# Swapping side chains on a minibinder for a ParB/Spo0J HTH protein

The binder covered a mostly helical surface of its target, a ParB/Spo0J HTH domain-containing protein from Cyanophyceae. On this surface, leucines and a tyrosine lay among polar and charged side chains. The binder, a 70-residue minibinder, faced it with two helices.

Target sequence: MSWESFVSSRLPLLNLPDEVIEALRQGQIEYTKAQAIARLKDTQARQALLFEAIQENLSLKEILERIRLQRKPQEKPQSLKTLFKETSNRLQKAKFWDNPEKQQVLEKLLKQMEALLAEE

Starting binder sequence: SPEDAPLPGESPAEIRLKRLKNAFNRDFRKMTAAEARLAASSDGRERRRLQAALRTLERRLQASDRAINQ

Backbone model:
Amino acid sequence: MSWESFVSSRLPLLNLPDEVIEALRQGQIEYTKAQAIARLKDTQARQALLFEAIQENLSLKEILERIRLQRKPQEKPQSLKTLFKETSNRLQKAKFWDNPEKQQVLEKLLKQMEALLAEE
Amino acid sequence: SPEDAPLPGESPAEIRLKRLKNAFNRDFRKMTAAEARLAASSDGRERRRLQAALRTLERRLQASDRAINQ
Repeated sequence: MSWESFVSSRLPLLNLPDEVIEALRQGQIEYTKAQAIARLKDTQARQALLFEAIQENLSLKEILERIRLQRKPQEKPQSLKTLFKETSNRLQKAKFWDNPEKQQVLEKLLKQMEALLAEE
Repeated sequence: SPEDAPLPGESPAEIRLKRLKNAFNRDFRKMTAAEARLAASSDGRERRRLQAALRTLERRLQASDRAINQ
């Protein structure tokens, strides 16, 4: 298969990292797996997964699963506003209000938040 | 889809492969968008809908992967 034909006519709009492109050029990994691995933005995690995928001949399913495990609780584009809303909702429904030790921790956190607001 | 259109000189096998890769790319973009929406969502009904959609997209991606790479 021609590498130039692959690149010029059918490469997706995503910028592939250099190490992923090189692995494709050498025939070490398939197009679909390369695209999945390229989703990892953390360079070290991506390079480690690429190496494992080549060495262990990981399937696309296994690659997606490993990416999901690294992205569990939202790697980076987590909105602080969303986190606060979710945490507040869970606090209202939780039974931890019956736990004095957790109440003390929460009170300390709330006072720190109040101190931040007062700096305005 | 304009990216699926045959070009002069393409064989039927080349057209089929191009369409498979384009379909994979479209599903991959949908999966990426759904994951981003899930990360931003606090609505339980929306989260369940997105999780179901992600499972479907993952199965479609695996099927397309087999078709492309056989």

Each round made one swap in the template, meaning the best design up to that point, and compared the variant with it. All structures and binding effects described here were computed, and none should be taken as a laboratory measurement.

## Round 1: A39→D

Binder A39, in helix 1, had no steady contact with the target. The binder was changed by A39→D, and what followed was an enhancement of predicted binding.

The aspartate formed a salt bridge with target R71, and the pose shifted. The gain probably came from placing a negative charge near an arginine that alanine could not engage. D39 entered the template.

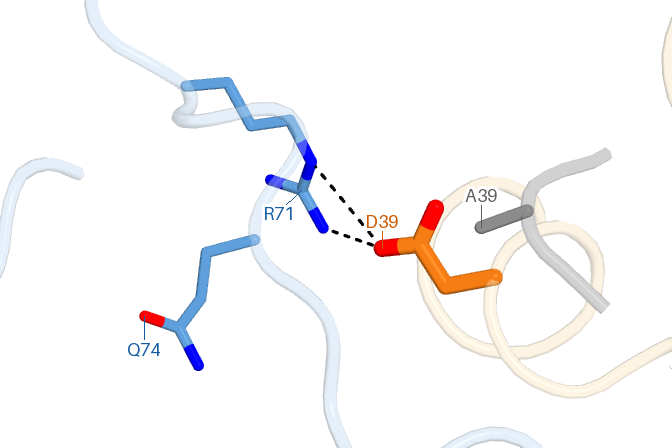
The A39→D swap near target R71 and Q74, with the old side chain in gray, the new one in orange and target residues in blue. Dashes in these pictures mark polar contacts in a single prediction; the description keeps to bonds found in a majority of the models.

## Round 2: Q62→L

Binder Q62, in helix 2, only grazed target K61. When Q62→L was applied, predicted binding went up.

The leucine settled against target L60 and K61. Lysine carries a long hydrocarbon stem beneath its charge, so these residues likely offered a greasy patch better suited to leucine than to a polar amide. L62 was carried forward.

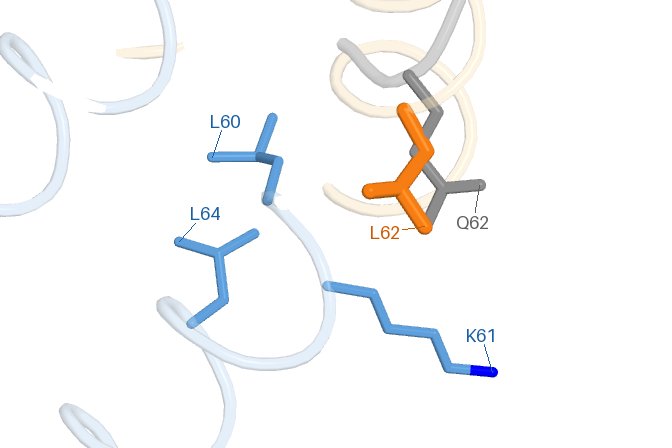
The Q62→L swap beside target L60, K61 and L64.

## Round 3: T32→E

Binder T32, in helix 1, made marginal contact with target R39. T32→E yielded a binder predicted to grip the target about as firmly as the template did.

The glutamate did form a salt bridge with R39. The cost of stripping water from the charges may have cancelled the benefit, particularly as binder E35 already paired with that arginine. The template kept T32.

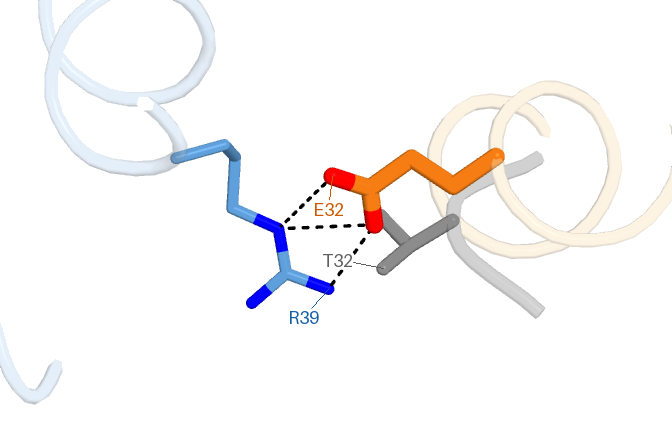
The binder's T32→E swap next to target R39.

## Round 4: E35→S

Binder E35, in helix 1, held a salt bridge with target R39. Under E35→S, the modelled interface became weaker.

The serine made a hydrogen bond to target R71 in a shifted pose. A short, neutral side chain apparently could not make up for the lost charge pair, and E35 stayed.

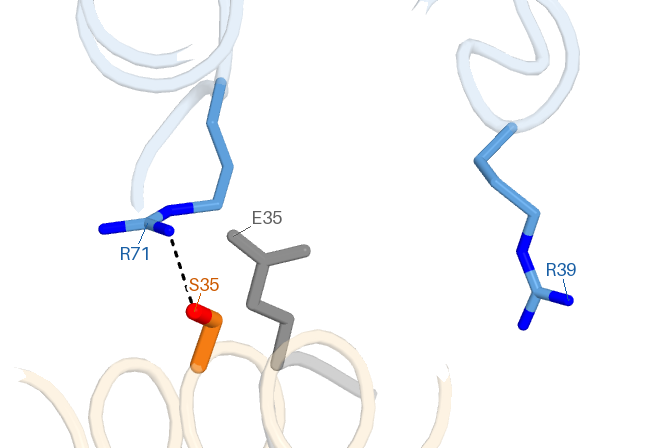
The E35→S swap with target R39 and R71.

## Round 5: F28→W

Binder F28, in helix 1, rested against target Q35, A36 and R39. The swap here was F28→W, and the predicted consequence was impaired binding.

Tryptophan kept those partners and reached target L64, which binder E58 now touched as well. The added contacts did not explain the loss, though the larger ring may have fitted the space awkwardly. The swap was dropped.

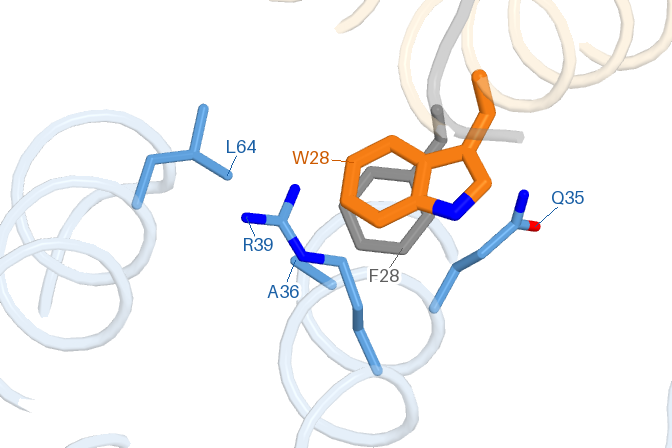
The F28→W swap among target Q35, A36, R39 and L64.

## Round 6: T32→F

Binder T32 still only brushed target R39. With T32→F applied, computed binding went down.

The phenylalanine lay against R39, and the binder moved on the target. Aromatic rings can stack well on arginine, but this one may have crowded a side chain that other binder residues also used. The template was unchanged.

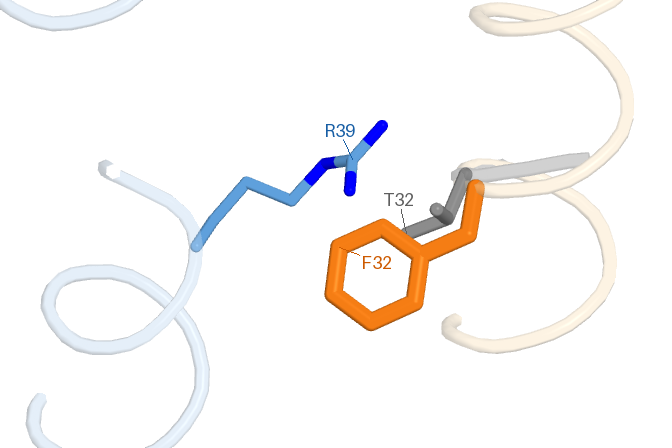
The binder's T32→F swap beside target R39.

## Round 7: K21→M

Binder K21, in helix 1, leaned on target Y31. K21→M gave a binder expected to hold the target about as tightly as the template.

In an altered pose, methionine touched target W3 and V7 along with Y31. The wider hydrophobic contact may have been too peripheral to matter, and K21 was retained.

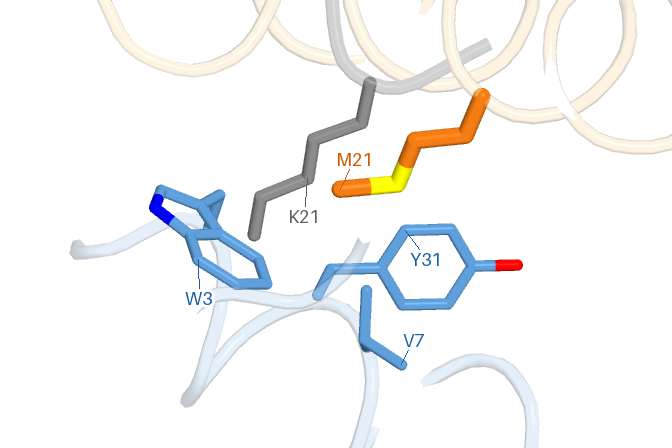
The K21→M swap with target W3, V7 and Y31.

## Round 8: E58→D

Binder E58, in helix 2, formed a salt bridge with target R68. Under E58→D, the interface was predicted to weaken.

Aspartate still paired with R68, so charge alone did not account for the result. Being one methylene shorter, it probably reached the arginine with poorer geometry. The template kept E58.

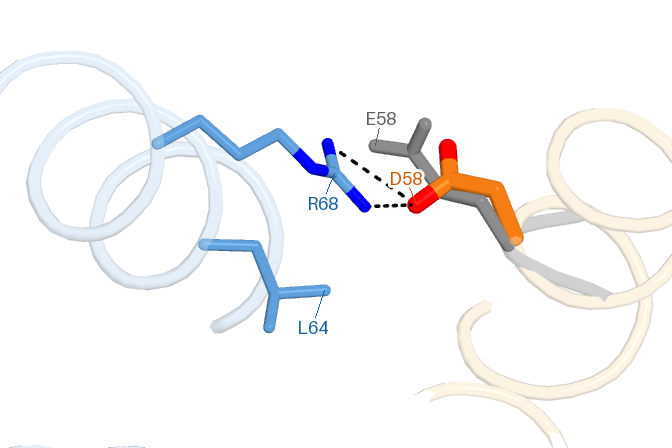
The E58→D swap near target L64 and R68, with the old binder laid onto the new pose.

## Round 9: F28→L

The ring of binder F28 sat against target Q35, A36 and R39. The binder was altered by F28→L, and the modelled result was enhanced binding.

Leucine kept contact with Q35 and R39 but not A36. Nearby, binder M31 came to rest on target R39 and binder T32 hydrogen-bonded to it, while binder N25 lost its hydrogen bond to target Q35. The smaller side chain plausibly let its neighbours close around the arginine. L28 joined D39 and L62 in the template.

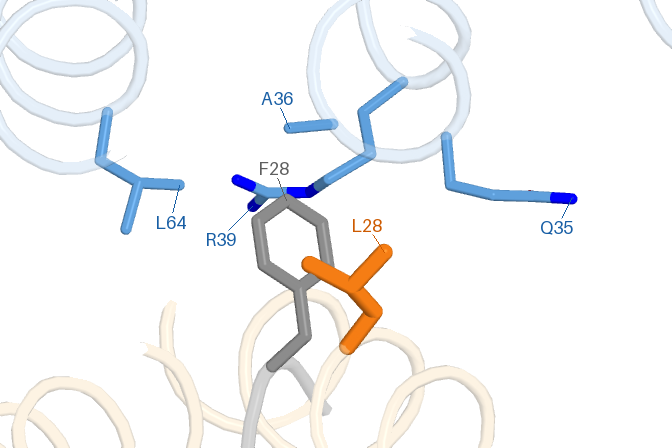
The F28→L swap among target Q35, A36, R39 and L64.

## Round 10: S42→E

Binder S42, in a loop, lay just within reach of target K76. S42→E produced a binder whose predicted grip roughly matched the template's.

The glutamate found no lasting partner on the target. It probably stayed in solvent despite the nearby lysine, and the swap was not kept.

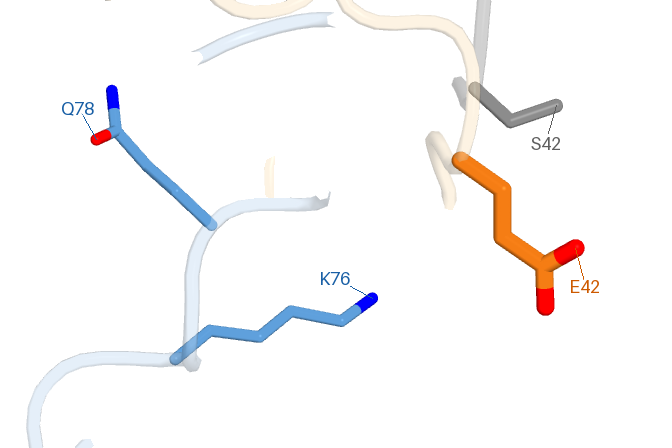
The S42→E swap near target K76 and Q78.

## Round 11: F24→Y

Binder F24, in helix 1, nestled against target T32 and L60. When F24→Y was applied, predicted binding stayed flat.

Tyrosine preserved that packing and hydrogen-bonded to the backbone of target T32, with a shift in pose. The new bond may simply have replaced one to water, leaving little net benefit. F24 remained.

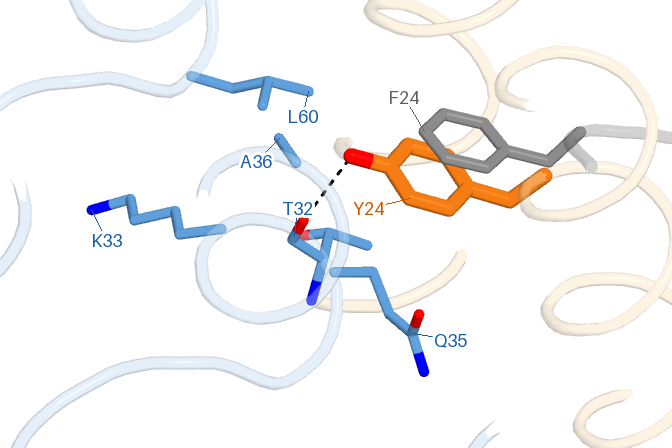
The F24→Y swap with target T32, K33, Q35, A36 and L60.

## Round 12: L61→I

Binder L61, in helix 2, skimmed target L60 and L64. Under L61→I, the computed interface became neither stronger nor weaker.

Isoleucine touched the same leucines just as lightly, and binder N25 picked up contact with target Q35. With so little of this side chain engaged, its branching likely mattered little. The template kept L61.

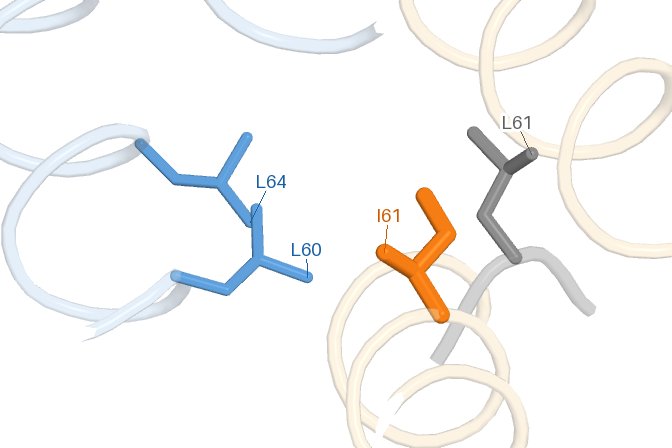
The L61→I swap opposite target L60 and L64.

## Round 13: F24→L

Binder F24 still lay on target T32 and L60. The binder was changed by F24→L, with no net effect on predicted binding.

Leucine contacted target T32 and Q35, giving up L60, while binder D39 gained contact with target K76. The position seemed to accept different hydrophobic shapes, with or without a ring. The swap was set aside.

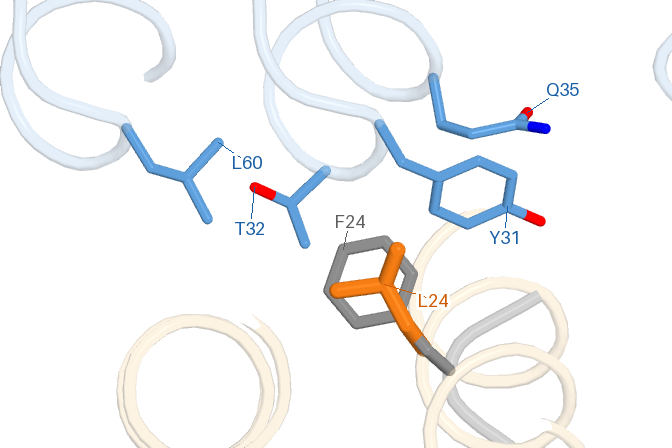
The F24→L swap with target Y31, T32, Q35 and L60.

## Round 14: E58→W

Binder E58 was paired with target R68 in the template. Once E58→W was applied, predicted binding fell sharply.

The variant could not be placed reliably on the target, so its contacts were unknown. Tryptophan removed the negative charge and added considerable bulk, and either could have disrupted the fit. E58 stayed in place.

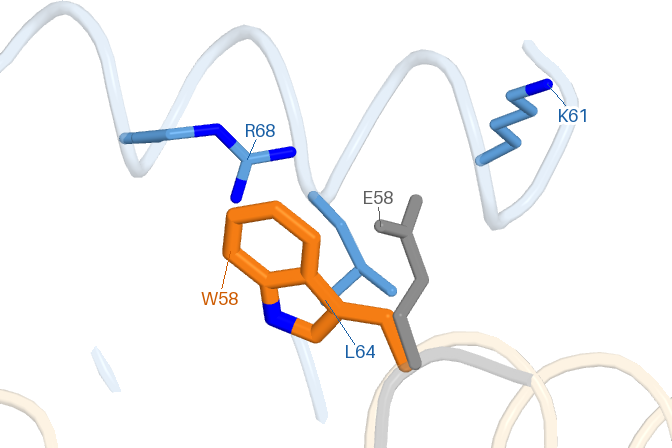
The E58→W swap near target K61, L64 and R68, with the variant laid onto the earlier design's pose.

## Round 15: I68→E

Binder I68, in helix 2, pressed against target T32. I68→E yielded a binder predicted to grip the target far less firmly than the template.

The glutamate made only glancing contact with target Y31 and T32. Lost hydrophobic packing was a likely cause, perhaps compounded by adding an acid to the region where binder D65 already lay close to target E30. The swap was rejected.

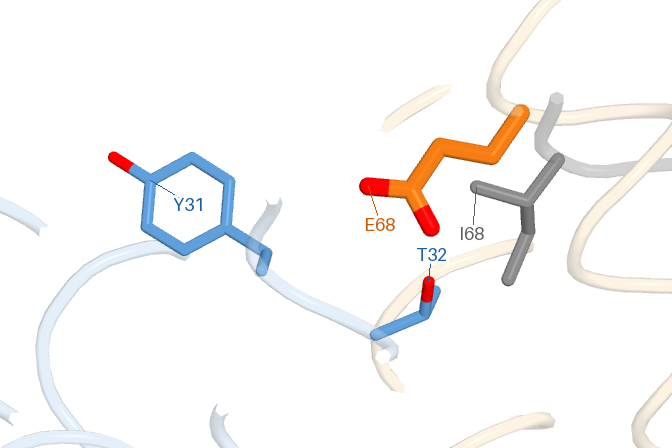
The I68→E swap beside target Y31 and T32.

## Round 16: N25→M

Binder N25, in helix 1, was hydrogen-bonded to target Y31. Under N25→M, the modelled interface kept about the same strength.

Methionine lay along target Y31 and Q35 as the pose adjusted. The new packing seemed to offset the lost hydrogen bond, and N25 was retained.

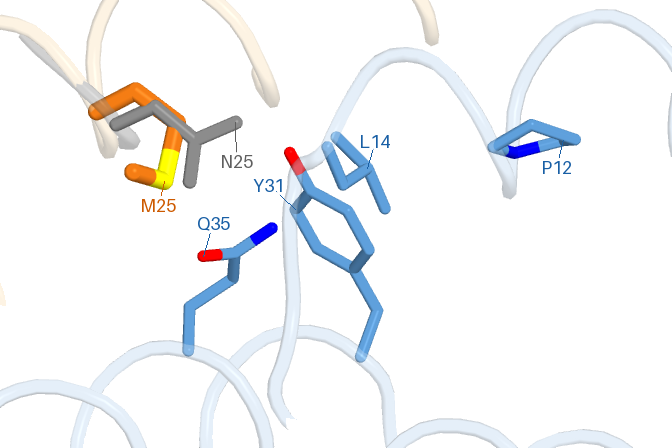
The N25→M swap with target P12, L14, Y31 and Q35.

## Round 17: S1→N

Binder S1, in the N-terminal loop, had no persistent contact with the target. The swap was S1→N, and essentially no change in predicted binding followed.

Asparagine made no steady contact either, presumably because the position was too far from the interface. The template stood as it was.

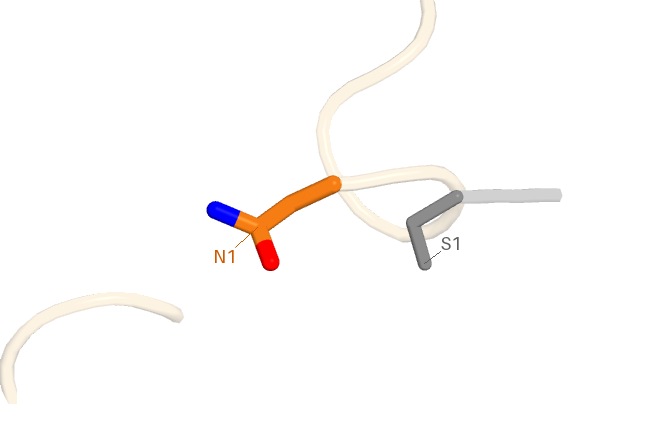
The S1→N swap, with no target residue close enough to be drawn.

## The best design

The best design of the series combined F28→L, A39→D and Q62→L. Its predicted binding was far better than that of the starting design, and its interface was modelled with confidence.

Final binder sequence: SPEDAPLPGESPAEIRLKRLKNAFNRDLRKMTAAEARLDASSDGRERRRLQAALRTLERRLLASDRAINQ

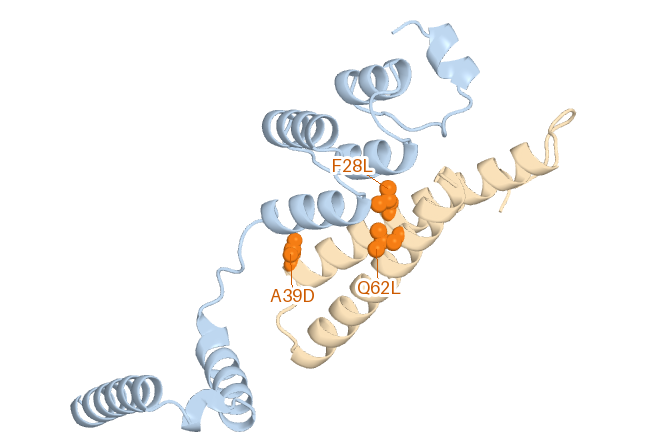
The whole final complex, with the target in pale blue, the binder in pale orange and the side chains that differ from the start as orange spheres.

## What this target wanted from a binder

The predictions favored acidic side chains facing the target's arginines: binder E35 with target R39, binder D39 with target R71, and binder E58 with target R68. Reach and placement appeared to count as well as charge, since aspartate fell short of glutamate at binder position 58, and extra acids at binder positions 32 and 42 added nothing.

They also favored medium-sized aliphatic side chains at the packing sites: binder L28 against target Q35 and R39, binder L62 against target L60 and K61, and binder I68 against target T32. Binder position 24 accepted phenylalanine, tyrosine or leucine, and positions 21, 25 and 61 tolerated the swaps tried. Binder M31, D65 and N69 also lined the interface but were never varied, so their preferences remained open.

The changes to avoid, according to the predictions, were tryptophan at binder position 28, phenylalanine at 32, serine in place of the acid at 35 and, above all, tryptophan at 58 or glutamate at 68. Added contacts alone were a poor guide, and the modelled target seemed to prefer side chains whose size and charge both suited the site.